# A nanobody against a pyridoxamine 5'-phosphate oxidase family protein

A tryptophan marks the site studied here, on an Aeromicrobium protein of the pyridoxamine 5'-phosphate oxidase family. It lies among strands bearing histidines, arginines and an aspartate, near a helix. All structures and outcomes below are computational predictions, untested by experiment.

Target sequence: MSQTGPTVLDHDEALALLGAGVVGRIAFVDHDGTLQLVPVNYRELDGDVFWLTAAGGILARSADADQVAFQVDHHDDTFQSGWSILLRGRAEVVHDEGLAATLADRGLRPWAPGERTTLVRLRAAAMTGRRVRLAPA

Starting nanobody: QVQLQESGGGLVQPGGSLRLSCAASGSTIKGAVLGWYRQAPGKQREPVAISWAKTLLDYAEPVKGRFTISRDNAQNKVYLQMNSLKPEDTAVYYCWLKRLRDGIISWGQGTQVTVSS

A model of the two together, with the target as the first chain:
Amino acid sequence: MSQTGPTVLDHDEALALLGAGVVGRIAFVDHDGTLQLVPVNYRELDGDVFWLTAAGGILARSADADQVAFQVDHHDDTFQSGWSILLRGRAEVVHDEGLAATLADRGLRPWAPGERTTLVRLRAAAMTGRRVRLAPA
Amino acid sequence: QVQLQESGGGLVQPGGSLRLSCAASGSTIKGAVLGWYRQAPGKQREPVAISWAKTLLDYAEPVKGRFTISRDNAQNKVYLQMNSLKPEDTAVYYCWLKRLRDGIISWGQGTQVTVSS
């Protein structure tokens, strides 16, 4: 199979791929200077990324960071092709119960019934989508 | 359940053109991996064109430069434009979709393409 098309995705295409994913990673510099990189179950809504976290946990502290990065990708070893989406922006705790209900309908729910969680939003300021080359060893 | 329905197959002479369509229902094609496979008599089903994203496309070497895959996310359809057809292109052509959320693969029923002098 021969690859065709640009290395950089346009905005609408990157947004579509972002909306199709369910697990990504967030990165931020914590209050003590530690670089954090944490996997998250996420959902996209209107260009923003949302995840649930325990209050006071590592993921909740992302709301205090000056900048947060979020990344999701897909690759396929059989066809040696894939893509990566990178977002940068600010995270904030969300208190809107209507929005939480909308995201729950999209599959963003606590693991256990009654588990206390905090909803966090990444307000994306920048999004980049790129083709990823997957070469066999 | 994702359902795929192909159309546009038929009989065409060498050098001719056909455009295959595939309509998807039960899920959006937006963000999905999709494409076309074909199976000639007595041969294994083989990939023809794969769309990883609207603009990230892969083609089998025998069809590169002659076939073009495209998608219309708004109409939930994928297409295969087949130009400069050869007898070797004779096969049943299948639409294919992989849903990224769970990796579930769906196949269409196939449409016959026959290229004959």

Numbering is sequential along each chain, with no antibody scheme applied. Each round makes substitutions in the incumbent, the best binder so far, and is judged against it.

## Round 1: G31S and T55I

With G31S in CDR1 and T55I in CDR2, predicted affinity is lower. The variant cannot be placed reliably, so its contacts are unknown. Binder T55 hydrogen-bonds to target E13 through both backbone and side chain, and isoleucine's lack of a hydroxyl may contribute. The starting design stays.

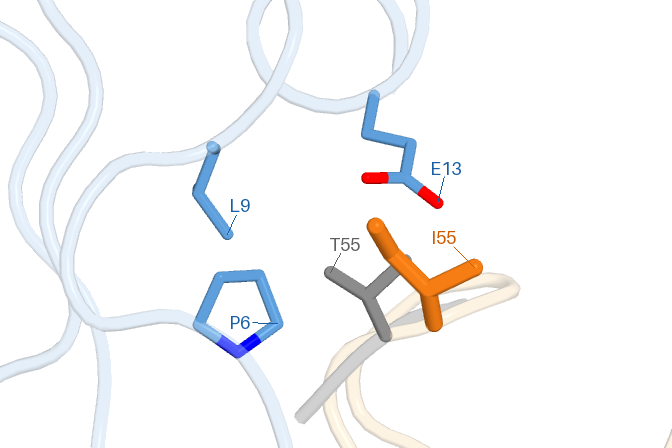
T55I near target P6, L9 and E13, with the old side chain gray, the new one orange and target residues blue. Throughout, dashed lines are the polar contacts of just the one model drawn; the text follows the consensus of the predictions, so the two can differ.

## Round 2: T55S and L100Y

T55S with L100Y in CDR3 is predicted to boost binding greatly. Serine keeps the hydrogen bonds to target E13. Where leucine meets only target H74, tyrosine also reaches L17, A20 and W83, hydrogen-bonding to the tryptophan. The ring plausibly bridges helix and strands, although neither substitution is tested alone. Both pass into the new incumbent.

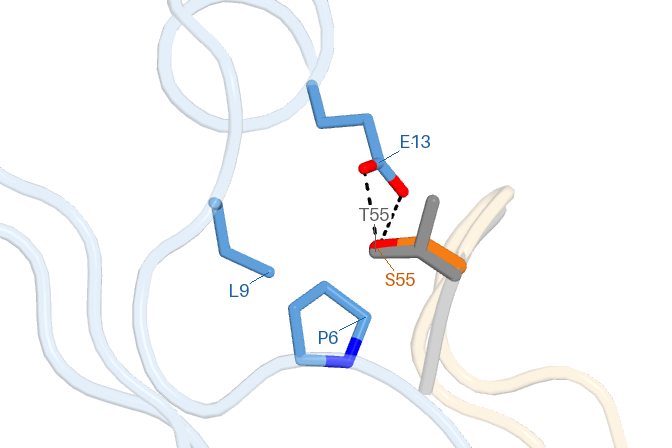
T55S beside target P6, L9 and E13.

## Round 3: G31L and W52K

G31L and the CDR2 substitution W52K leave predicted binding essentially unchanged. Leucine rests against target A20, which glycine only grazes. In a shifted pose, lysine gives up target H74 and F79, gains G82 and W83, and still meets D76 and S81. Gains and losses may cancel, and neither substitution is kept.

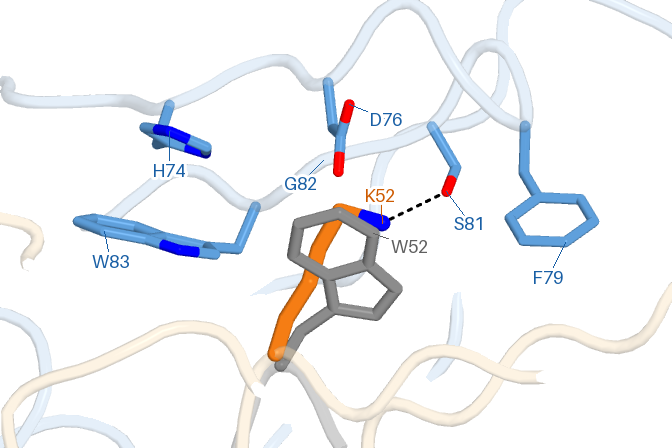
W52K among target H74, D76, F79, S81, G82 and W83.

## Round 4: L56M and Y100F

Predicted affinity is about the same after L56M in CDR2 and Y100F. Methionine trades target L9 and W83 for G82. Phenylalanine loses A20 and the hydrogen bond to W83 but still lies against target L17, H74 and W83, suggesting that the ring matters more than its hydroxyl. The incumbent stands.

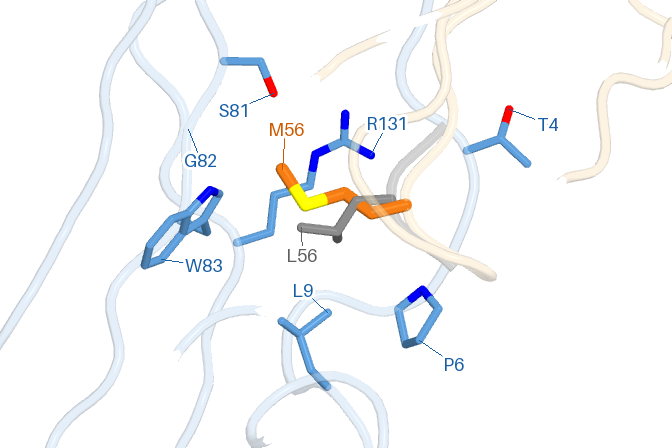
L56M near target L9, G82, W83 and R131.

## Round 5: L57T and Y100L

L57T in CDR2 with Y100L makes a far poorer predicted binder, with no dependable placement. Binder L57 bonds to target T4 through its backbone, which threonine could also do. Suspicion therefore falls on the missing ring at position 100. The pair is dropped.

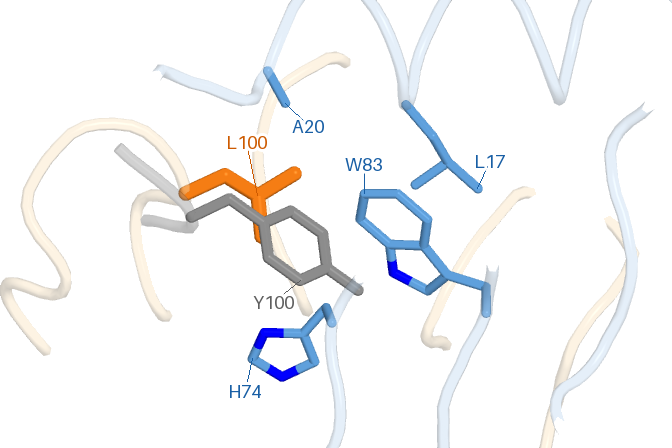
Y100L laid onto the earlier pose, with target L17, A20, H74 and W83.

## Round 6: S55M and Y100L

Predicted binding is sharply reduced by S55M and Y100L, and the arrangement of the complex is uncertain. The incumbent remains. This variant differs from the starting design only at position 55, so methionine appears costly itself, perhaps because it offers target E13 no hydroxyl.

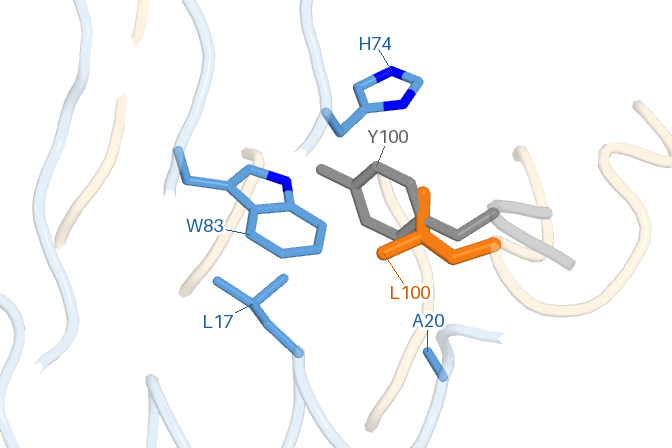
Y100L beside target L17, A20, H74 and W83.

## Round 7: Y59L and K98N

Y59L in CDR2 and K98N in CDR3 are predicted to diminish binding severely, leaving no trustworthy pose. Neutral asparagine cannot reproduce binder K98's salt bridge to target D76, and leucine replaces a ring that rests on target T4. Either loss could matter, and both substitutions are discarded.

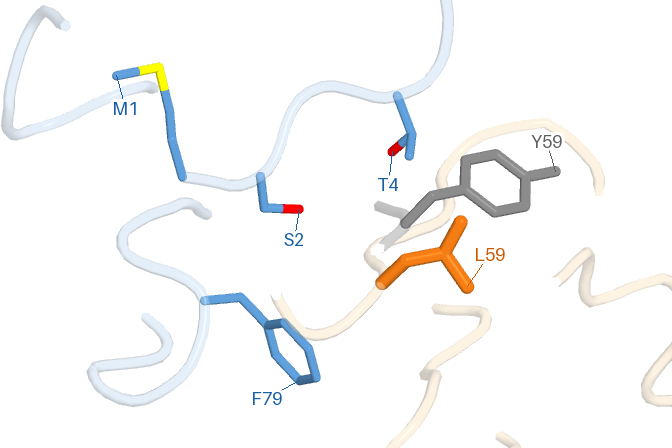
Y59L near target M1, S2, T4 and F79.

## Round 8: S55D and Y59F

Predicted affinity is lower with S55D and Y59F. Phenylalanine preserves tyrosine's contacts with target S2 and T4. Aspartate loses the hydrogen bonds to target E13 and brings a negative charge near D10, making it the likelier cause. Neither is carried forward.

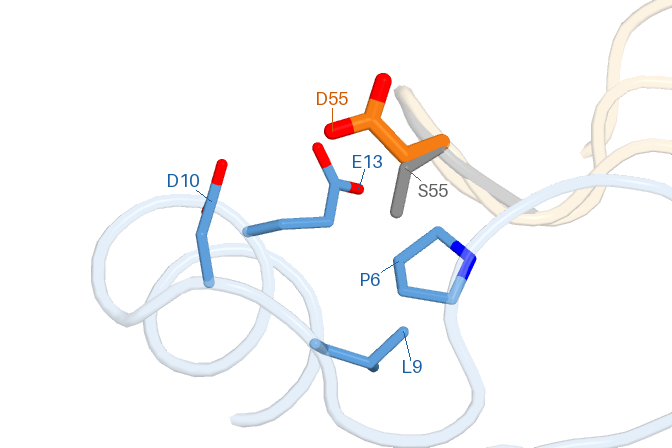
S55D near target P6, L9, D10 and E13.

## Round 9: A53Y and Y59S

Combining A53Y in CDR2 with Y59S gives a poorer predicted binder. Tyrosine extends alanine's contact with target L17 to E13 and A16, but serine loses S2 and T4 and merely brushes F79. The added helix contact may not repay that loss. The incumbent holds.

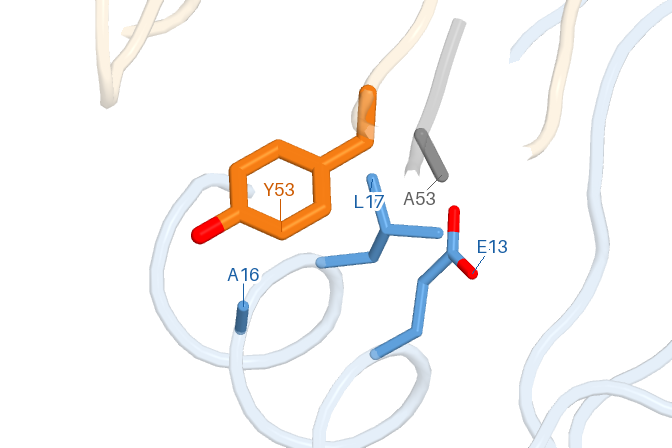
A53Y against target E13, A16 and L17.

## Round 10: G31H and A53N

With G31H and A53N, predicted binding is greatly improved. Histidine lies against target A20 and V22 and hydrogen-bonds to the A20 backbone, supplying shape and polarity that glycine lacks. Asparagine, like alanine, meets target L17. The pose also shifts, bringing binder P47 to target T78 and binder I50 to D76, so credit cannot go to histidine alone. This variant becomes the incumbent.

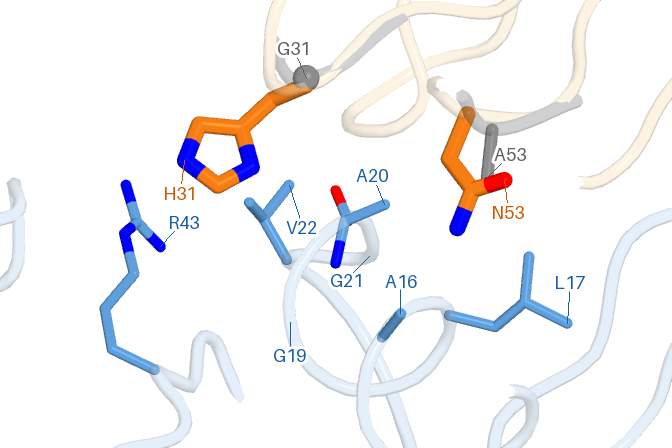
G31H and A53N, with the old binder laid onto the new pose, near target L17, A20, G21 and V22.

## Round 11: L56I and Y100L

Predicted affinity is much lower for L56I with Y100L, and the binder's position is unresolved. In the incumbent, L56 and Y100 both touch target W83, so changing them together may disturb the fit around that tryptophan. The pair is set aside.

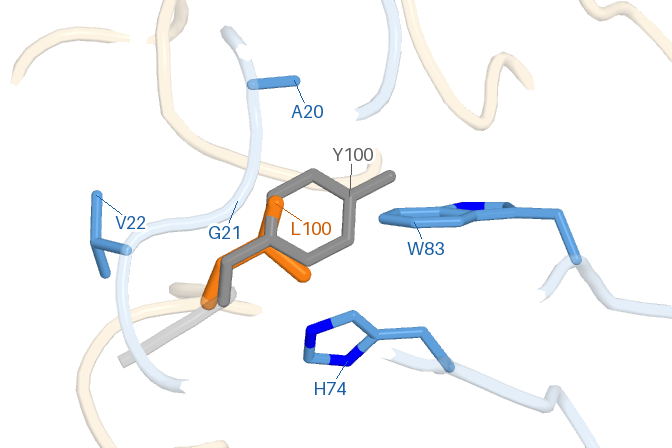
Y100L laid onto the earlier pose, with target A20, G21, H74 and W83.

## Round 12: W52Q and Y100L

W52Q with Y100L is predicted to diminish binding greatly. Binder W52 covers target H74 to D76 and S81 to W83, whereas glutamine offers only hydrogen bonds to S81. Leucine retains just target H74. Polar contacts seem unable to make up for both rings, and the incumbent stays.

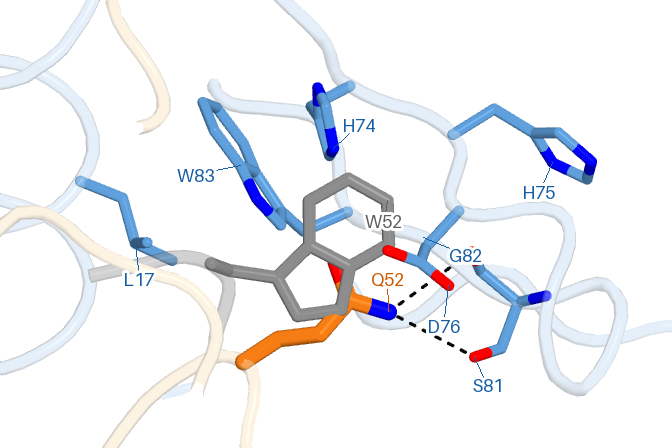
W52Q near target H74, H75, D76, S81, G82 and W83.

## Round 13: W52Q and L56I

Predicted binding is reduced by W52Q and L56I. Glutamine bonds to target S81 and touches W83, while isoleucine exchanges target L17 for L9. As the pose shifts, binder H31 loses its hydrogen bond to target A20. Neither substitution is kept. The drop is milder than in rounds 11 and 12, consistent with the value of retaining binder Y100.

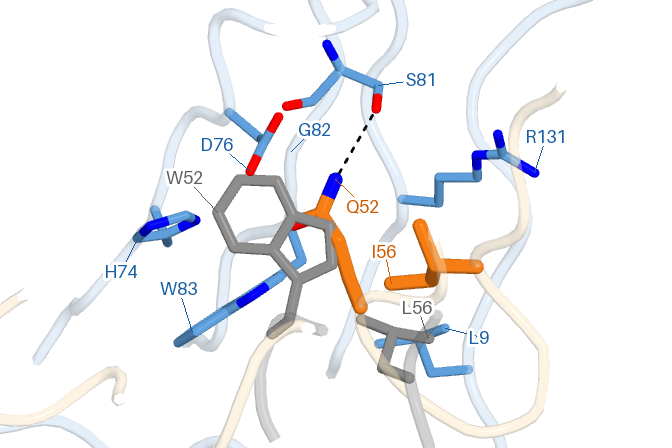
W52Q and L56I near target L9, S81, W83 and R131.

## Round 14: W52Q and L57T

W52Q paired with L57T yields a poorer predicted binder. Glutamine hydrogen-bonds to target W83, and threonine's backbone bonds to target R131, which leucine scarcely reaches. These additions apparently do not replace the tryptophan's broad coverage of the strands. The incumbent is retained.

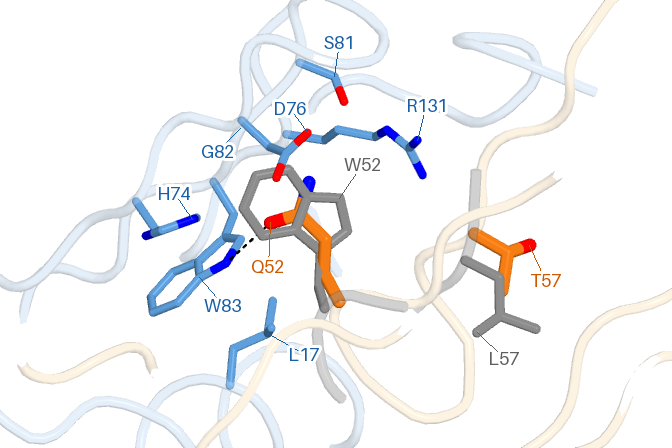
W52Q and L57T near target H74, D76, W83 and R131.

## Round 15: K98Q and Y100Q

K98Q and Y100Q make predicted affinity far lower, and no reliable complex emerges. The glutamines remove both the positive charge facing target D76 and the ring against H74 and W83. Their separate costs are unknown, and both are rejected.

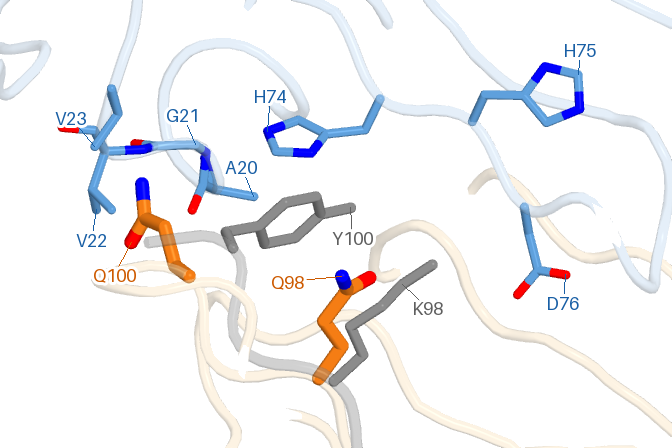
K98Q and Y100Q laid onto the earlier pose, with target A20, G21, H74 and D76.

## Round 16: H31M and Y100P

After H31M and Y100P, predicted binding is greatly reduced and the placement is doubtful. Methionine cannot copy histidine's hydrogen bond to target A20, while proline lacks tyrosine's reach and may distort CDR3. The incumbent carries on.

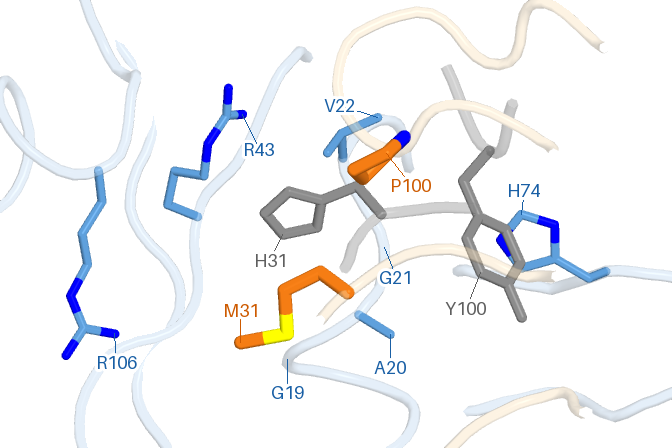
H31M and Y100P near target A20, G21, V22 and H74.

## Round 17: Y100D and R101K

Y100D with R101K in CDR3 is a much poorer predicted binder, without a credible pose. Binder R101 only skims target V22, V23 and N41, and lysine conserves its charge. The likelier problem is a small, charged aspartate where an aromatic ring sits. Neither is adopted.

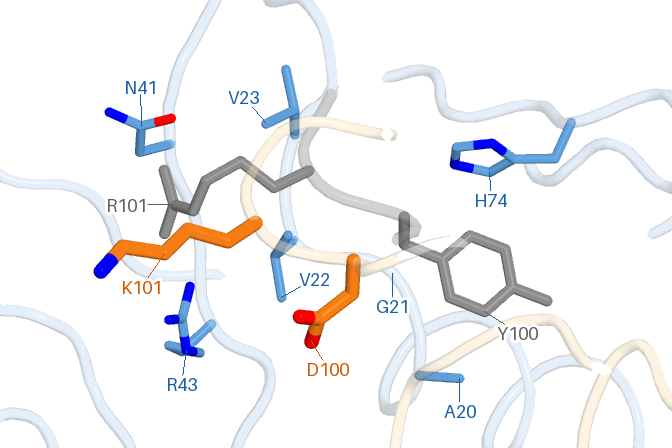
Y100D and R101K laid onto the earlier pose, with target A20, V22, V23, N41 and H74.

## The final design

The best design comes from round 10 and carries G31H, A53N, T55S and L100Y. Its interface is modelled with confidence, and its predicted affinity is far higher than the starting nanobody's.

Final nanobody: QVQLQESGGGLVQPGGSLRLSCAASGSTIKHAVLGWYRQAPGKQREPVAISWNKSLLDYAEPVKGRFTISRDNAQNKVYLQMNSLKPEDTAVYYCWLKRYRDGIISWGQGTQVTVSS

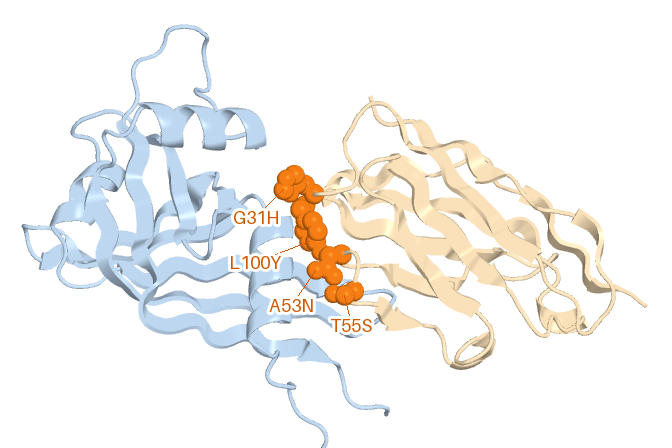
The final complex, with the target pale blue, the binder pale orange and side chains that differ from the start as orange spheres.

## What this target wants

The predictions favor an aromatic ring at binder position 100, against target A20, H74 and W83. Tyrosine serves, and phenylalanine appears tolerated. Binder W52 and L56 complete the contacts around target W83, while H31 reaches the backbone of target A20. Charge pairing completes the modelled interface, with binder K98 facing target D76 and binder D58 facing R131 and R133, although D58 is never varied.

Because substitutions come in pairs, individual preferences remain inferences. The predictions favor a small hydroxyl side chain at binder position 55, even though it leaves the interface in the final pose. They disfavor leucine, glutamine, proline or aspartate at 100, glutamine at 52, a neutral residue at 98, and an acidic or bulky nonpolar one at 55.